# Mutating a minibinder against a DUF4019 protein

The target was a DUF4019 domain-containing protein from Gammaproteobacteria, or possibly one domain of it. Its site combined strands, neighbouring helices and loops, and the binder was a helical protein of 72 residues. All structures, and every gain, loss or unchanged outcome described here, were computed rather than measured.

Target sequence: MQKLFAIVAAAALFGGCDFQSVDIDQPVAVADKFYGALKNGDGKTALAQFSPAFKAKETEWPRLLENMQRTYGPVTSVTLQNSSLASNGEDPCYLLTYAVQRRSLASTETLFLCARANVPPWLISGHSLTRADNHQSIAGGMLPSEIGVHVP

Starting binder: MLAELIAEFLFFVRQFFGLSDEEVEDLLEEFLKKVEEKGSEGNEEGILEIFDEFYLKLSKKFRENFEKEMKQ

Folding the sequences together gives this model.
């Protein structure tokens, strides 16, 4: 098995070549609504952007988001850093990476958004946050096997 | 193809958890060892189960560390 060769080649294909995604307007609009809601303290609108499957699995995510706002303050700025089209076998998904500033925390956050049969609504199926200062992260969402991280 | 499945998994977890190059290399080494131990080289379903297992372990460890610091 050519372990290292396969990893280098695959990383180049996904990470290096997909800096420009086709038609990301809809998933980006969902992310804008999500972060806009967080900026305004509108937890209900923010949570509405998550898929039903996400909400069923991550029942404590609403409390986590509230606790983050309490601890670090509200979101004050958000910048899209990277976007990638991800294969899930049936539904298109995008992995969007944002630089996010809260009053007292800078972080990198990733949203994994999917649409059934490429038809709206696009919904958040995964969410992660990595602190810029100490590299600690938190992540929630569907399992890789459930979100189609595989080759059919 | 085993190589493509591994690449997709590593790309996802690298981006999603913000892993360093060293962390990705360590994760790959552990993953390939687990695949060999289970005899899963040609078994896509078995490989996906290993993916889920690693994802859950990473998520739990990182969440616990993050929440502990946040509860101060």
């Amino acid at each position: 098995m050519q372990k290292l060769f396969a990893i280098v080649a695959a990383a180049a294909l996904f990470g290096g070549c997909d800096f420009q995604s086709v038609d990301i307007d809809q998933p980006v609009a969902v992310a804008d609504k999500f972060y806009g809601a967080l900026k305004n303290g509108d937890g209900k609108t923010a949570l509405a952007q998550f898929s039903p499957a996400f909400k069923a699995k991550e029942t404590e995510w609403p409390r986590l988001l509230e606790n983050m706002q309490r601890t670090y303050g509200p979101v004050t700025s958000v910048t899209l850093q990277n976007s990638s089209l991800a294969s899930n076998g049936e539904d298109p998904c995008y992995l969007l990476t944002y630089a996010v500033q809260r009053r007292s925390l800078a972080s990198t956050e990733t949203l994994f958004l999917c649409a059934r049969a490429n038809v709206p609504p696009w919904l958040i199926s995964g969410h992660s946050l990595t602190r810029a200062d100490n590299h600690q992260s938190i992540a929630g969402g569907m399992l890789p096997s459930e979100i189609g991280v595989h080759v059919p | 193809m085993l190589a493509e499945l591994i690449a997709e998994f590593l790309f996802f977890v690298r981006q999603f958890f913000g892993l360093s190059d060293e962390e990705v290399e360590d994760l790959l080494e552990e993953f390939l060892k687990k695949v060999e131990e289970k005899g899963s080289e040609g078994n896509e379903e078995g490989i996906l189960e290993i993916f889920d297992e690693f994802y859950l372990k990473l998520s739990k460890k990182f969440r616990e560390n993050f929440e502990k610091e946040m509860k101060q």

## 1. Binder positions 59 and 62

The S59->M, F62->I variant was predicted to be an impaired binder. In helix 3, S59 had hydrogen-bonded to the backbone of target A139, and F62 had packed against target S137. The variant could not be placed reliably, leaving the cause uncertain.

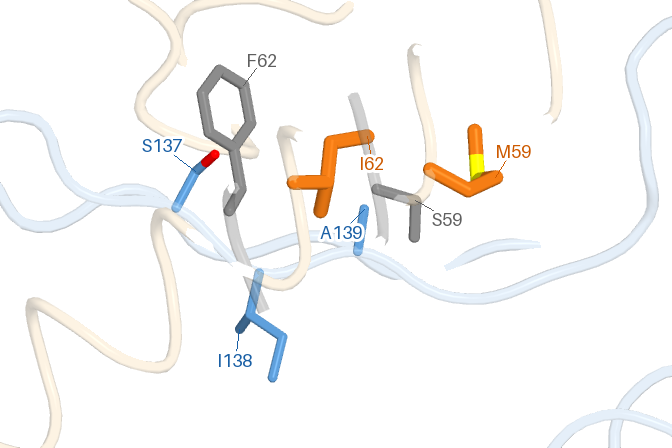
S59->M and F62->I overlaid on the earlier pose near target S137 and A139, with old side chains gray, new ones orange and target residues blue. Each close-up shows one of several predicted models, with close polar atoms joined by dashes; the text counts only contacts that most of the models share.

## 2. Binder positions 8, 11 and 16

E8->G, F11->D and F16->M probably made little difference to binding. These helix 1 mutations gave up contacts with target H150 (from E8) and target G15 and S84 (from F11). The pose shifted, and M16 retained only the packing and backbone hydrogen bond to target S128. The lost contacts did not explain the unchanged outcome.

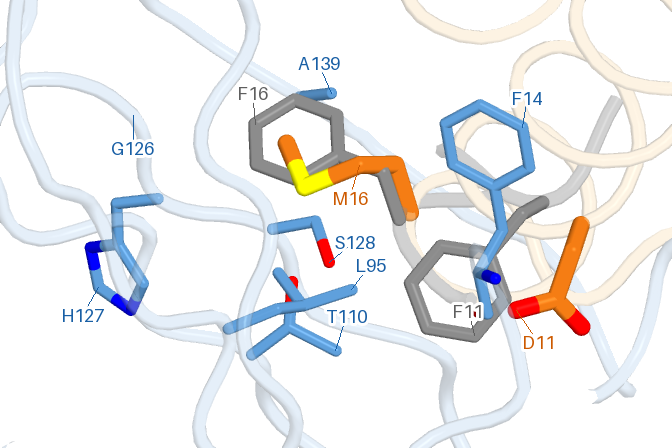
F16->M and F11->D with target L95, T110 and S128.

## 3. Binder positions 18, 62 and 66

G18->N, F62->Y and F66->M marked a predicted regression from the working design. Loop residue G18 had only grazed target T130, whereas F66 in helix 3 had lain against target L129, R131 and Q136 to I138. Losing that broad aromatic face may have mattered, but no dependable pose emerged.

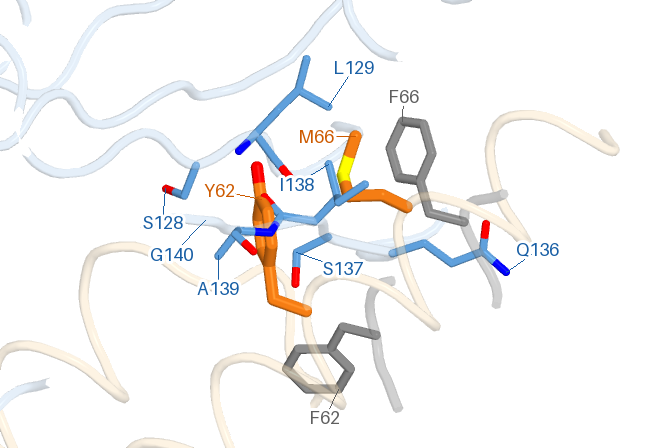
F66->M and F62->Y overlaid on the earlier pose near target L129 and Q136 to I138.

## 4. Binder positions 63 and 66

With R63->V and F66->S, the modelled complex weakened, and its arrangement became uncertain. Binder R63 had formed a salt bridge with target E58, packed against target I138 and hydrogen-bonded to the backbone of target A139. Valine could supply neither polar interaction, and serine offered little of the ring's surface.

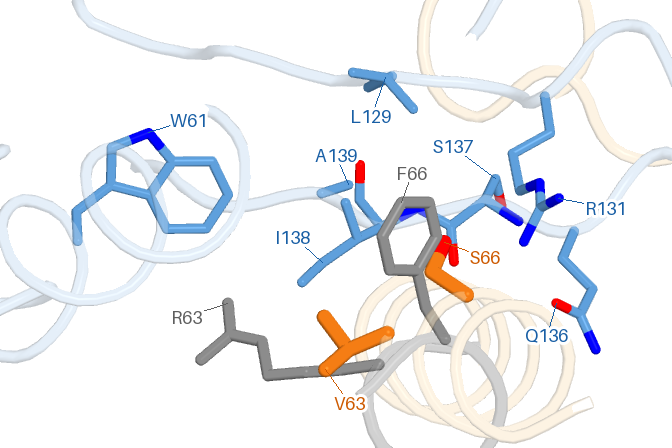
F66->S and R63->V overlaid on the earlier pose near target W61, L129 and I138.

## 5. Binder positions 52 and 70

For D52->E with M70->S, the computed verdict was poorer binding, without a settled pose. In helix 3, D52 had hydrogen-bonded to the side chain and backbone of target S145, while M70 had covered target N67, M68, T71 and Y72. Either a longer acid or lost hydrophobic bulk could have been responsible.

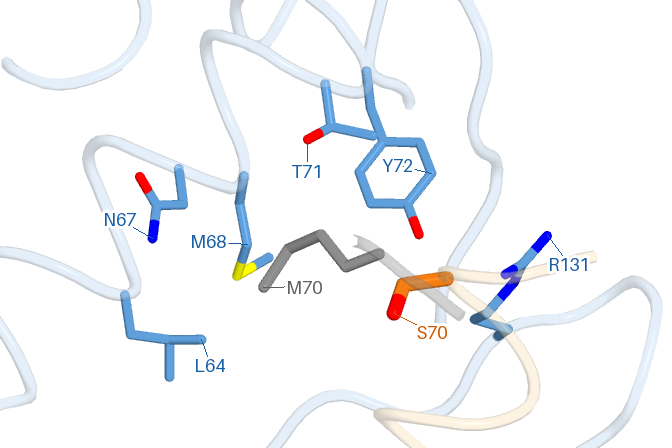
M70->S overlaid on the earlier pose near target M68, T71 and Y72.

## 6. Binder positions 16 and 70

F16->M and M70->L were predicted to improve binding, and both entered the working design. M16 lost contact with target A139 but still lay across target T110 and G126 to S128, keeping its backbone hydrogen bond. L70 retained target M68, T71 and Y72. Both stayed hydrophobic and perhaps fitted better, though the contacts showed no obvious gain.

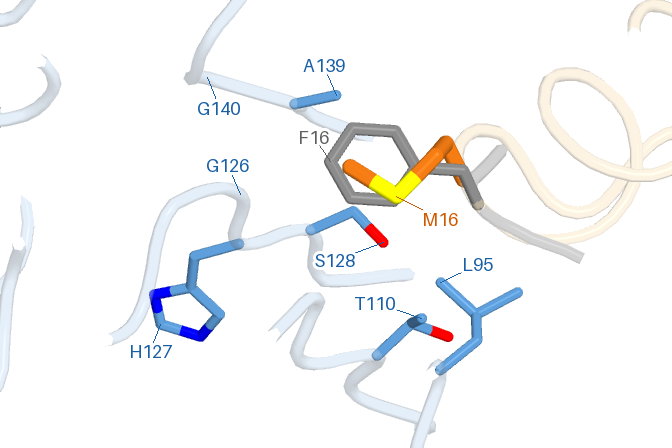
F16->M with target T110 and G126 to S128.

## 7. Binder positions 1, 17 and 69

M1->I, F17->I and E69->R brought a large predicted setback. M1 had made no lasting contact, F17 in helix 1 had engaged target S137 and A139, and E69 in helix 3 had touched target Q136. Reversing a charge near target R131 may have been unfavourable, but without a reliable pose this remained conjecture.

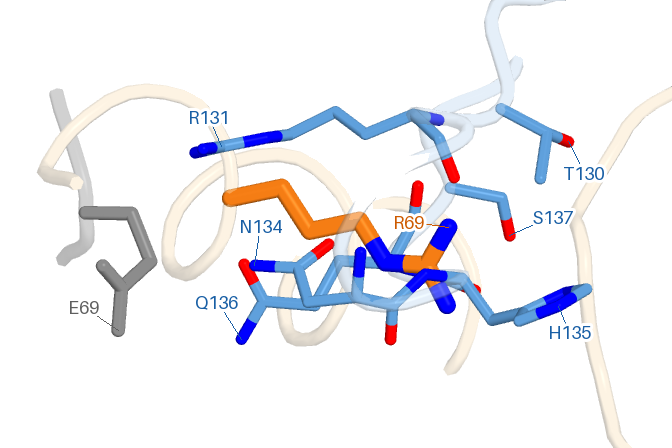
E69->R overlaid on the earlier pose near target R131, N134 and Q136.

## 8. Binder positions 11 and 59

Owing to F11->K and S59->R, the modelled complex strengthened, and both were kept. K11 surrendered the packing against target L95. Where S59 had only brushed target A139, arginine packed against it, formed a salt bridge with target E58 and hydrogen-bonded to the backbone of target G141. These polar interactions, unavailable to methionine in round 1, plausibly drove the gain.

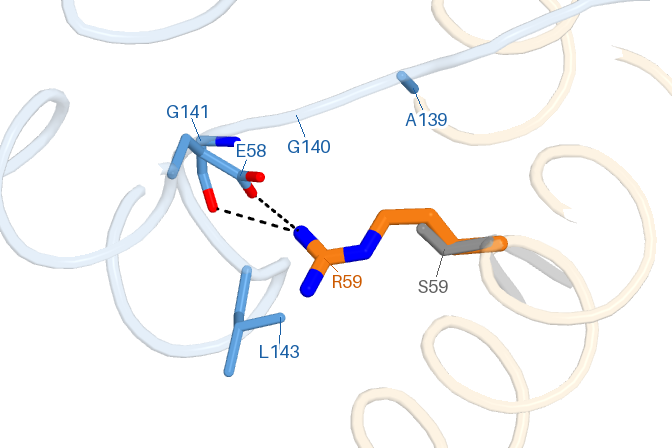
S59->R with target E58, A139 and G141.

## 9. Binder positions 15 and 72

The Q15->S, Q72->L variant was judged a roughly equivalent binder in the models and was set aside. S15 still touched target L95 and added a backbone hydrogen bond to target T110, while terminal L72 newly reached target R63 and L64. However, the binder's own R63 lost its salt bridge and hydrogen bond, perhaps cancelling these gains.

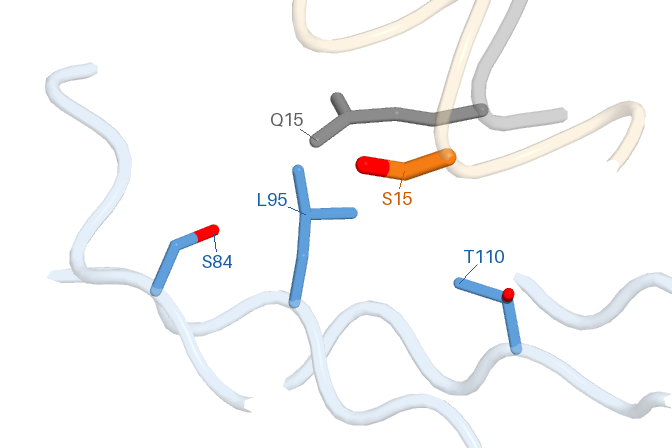
Q15->S with target S84, L95 and T110.

## 10. Binder positions 63 and 70

R63->K and L70->Q probably impaired binding severely, and no trustworthy pose was found. Lysine kept the charge but lacked the guanidinium group with which arginine could engage target E58 and the A139 backbone together. Glutamine put a polar amide where leucine had met target M68 and Y72. Their effects could not be separated.

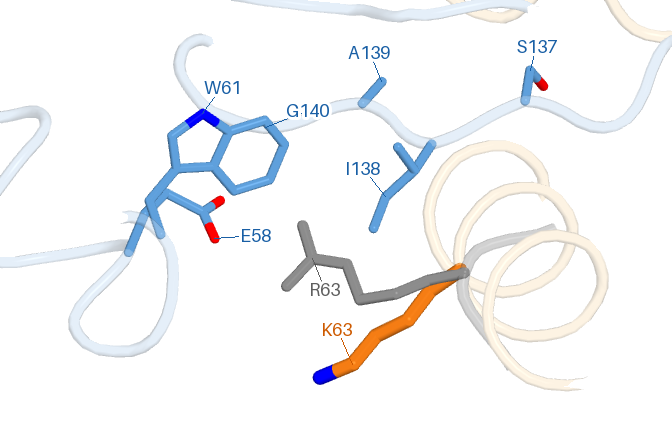
R63->K overlaid on the earlier pose near target E58, I138 and A139.

## 11. Binder positions 9, 12 and 62

F9->Q, F12->Y and F62->K gave a predicted improvement on the working design and were carried forward. In helix 1, Q9 kept its packing against target P144 and added a hydrogen bond to that residue's backbone. Y12, whose predecessor had touched target P144 and I147, contacted target L95, F112, M142 and I147 and hydrogen-bonded to the M142 backbone. The amide and hydroxyl probably suited exposed backbone groups in this stretch. K62, like F62, only skimmed target S137.

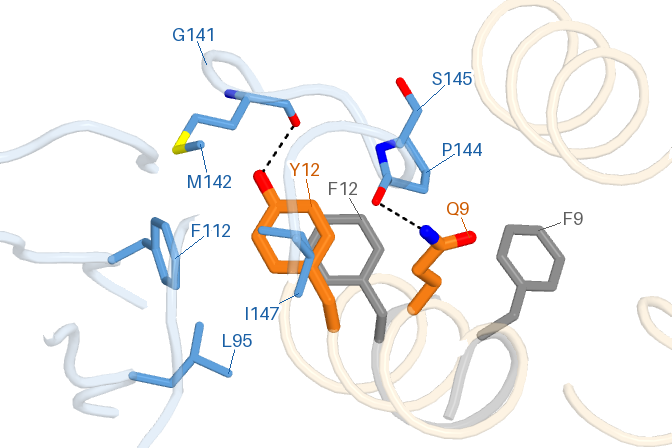
F12->Y and F9->Q with target F112, M142, P144 and I147.

## 12. Binder positions 8, 14 and 69

With E8->G, R14->K and E69->D, the modelled complex stayed much as before, and none was retained. Positions 8 and 14 made at most glancing contacts with either side chain. D69 preserved the negative charge and the packing against target Q136, adding a hydrogen bond there without evident benefit.

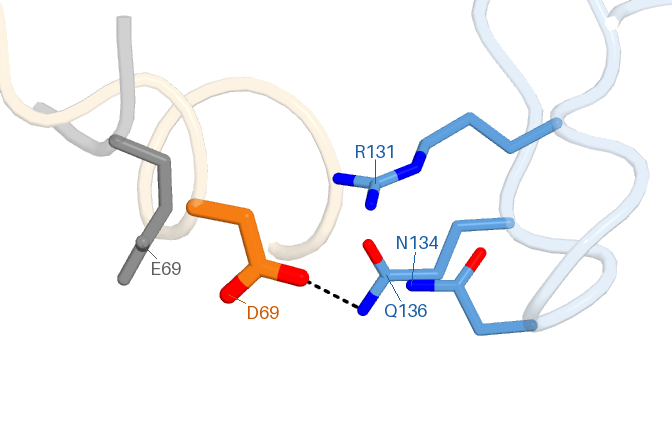
E69->D with target R131, N134 and Q136.

## 13. Binder positions 15, 17 and 51

Q15->S, F17->L and F51->L yielded a better predicted binder, which became the working design. S15 traded a backbone hydrogen bond to target T110 for packing against target L95. L17 exchanged packing against target A139 for a backbone hydrogen bond to target S137, and L51 in helix 3 still met target P144. Binder R59 regained contacts with target A139 and G141. Smaller side chains may have let the helices settle, though no single mutation could be credited.

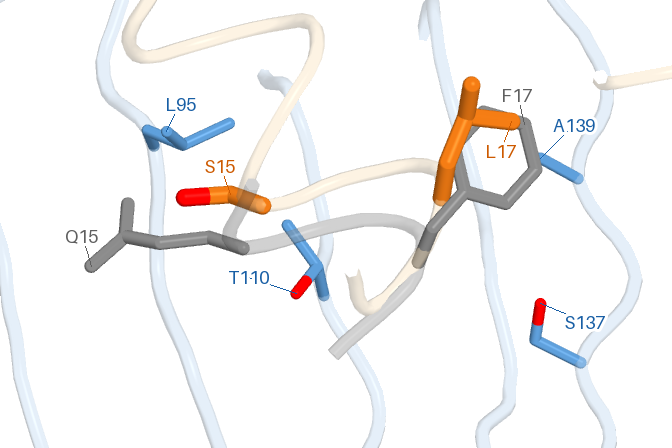
Q15->S and F17->L near target L95, T110, S137 and A139, with the old binder overlaid on the new pose.

## 14. Binder positions 17 and 67

L17->R and E67->W were expected to impair binding greatly. R17 engaged target H135 instead of S137, and W67 in helix 3 met target R63 and L64 instead of I138. The pose shifted, binder Q9 and Y12 lost contacts, and binder R59 approached the like-charged target K57. The bulkier residues apparently found new partners at the established interface's expense.

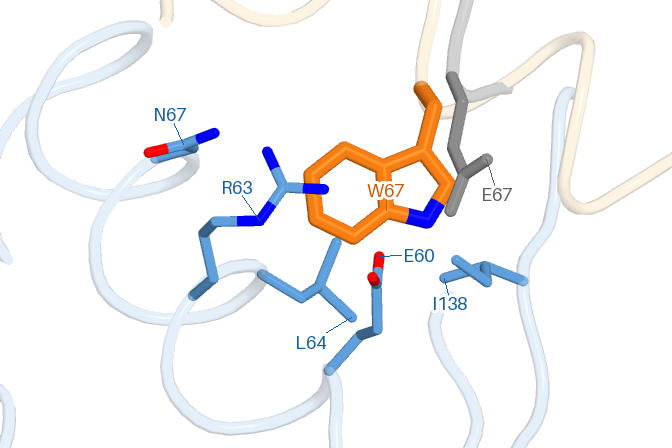
E67->W with target R63, L64 and I138.

## 15. Binder positions 34, 45 and 50

K34->E, E45->K and I50->T produced essentially no predicted change, so the working design stood. Position 34 in helix 2 and positions 45 and 50 in helix 3 made no persistent target contact before or after. Binder R59 lost its hydrogen bond to target G141 at no apparent cost.

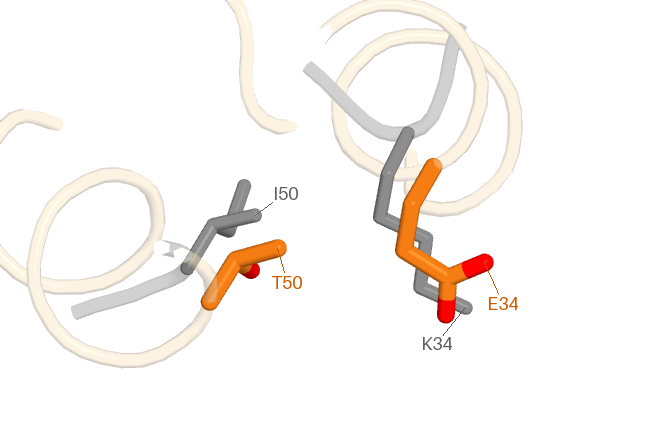
K34->E and I50->T, with no target residue near enough to be drawn.

## 16. Binder positions 63, 65 and 66

Under R63->D, N65->D and F66->H, the modelled complex weakened sharply and had no credible pose. D63 replaced the salt-bridge partner of target E58 with a potentially repulsive charge. H66 offered a smaller, more polar ring to target M68, L129 and I138. N65, scarcely touching target Q136, seemed less likely to matter.

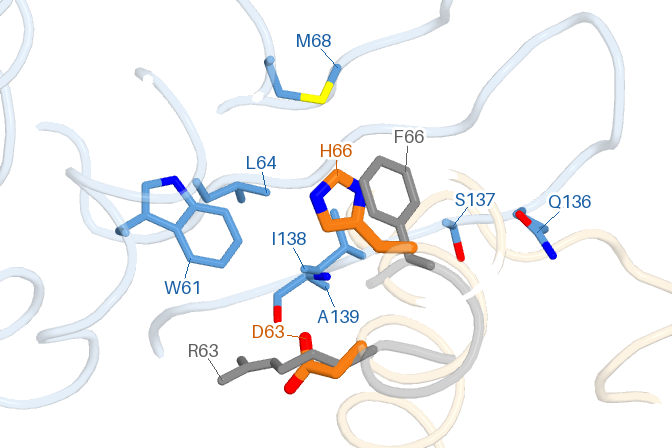
F66->H and R63->D overlaid on the earlier pose near target W61, M68 and I138.

## What the predictions favoured

The best design came from round 13 and combined the mutations of rounds 6, 8, 11 and 13. It had a confidently modelled interface and was predicted to bind far better than the starting binder.

Final binder: MLAELIAEQLKYVRSMLGLSDEEVEDLLEEFLKKVEEKGSEGNEEGILEILDEFYLKLRKKKRENFEKELKQ

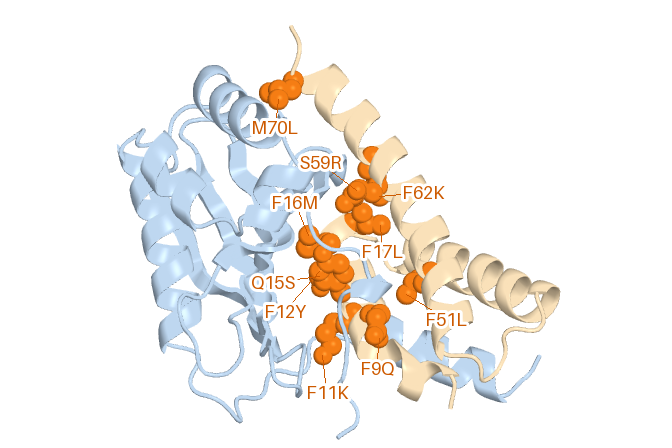
The final complex, with the target pale blue, the binder pale orange and side chains differing from the start as orange spheres.

Because mutations came in groups, preferences at single positions remained inferences. In helix 3, the predictions favoured arginines at 59 and 63 to engage target E58 and nearby backbone, phenylalanine at 66 against target L129 and I138, and leucine at 70 against target M68 and Y72. Binder D52 hydrogen-bonded to target S145, while L51, Y55 and L56 covered target L143 and P144.

In helix 1, they favoured glutamine at 9 and tyrosine at 12, which combined packing with hydrogen bonds to the target backbone, alongside serine at 15, methionine across the target strands at 16 and leucine at 17. Binder positions 8, 11, 14, 34, 45 and 50 tolerated change.

The predictions argued against replacing binder R63 or F66, making position 70 polar, or combining arginine at 17 with tryptophan at 67: every such variant fared worse.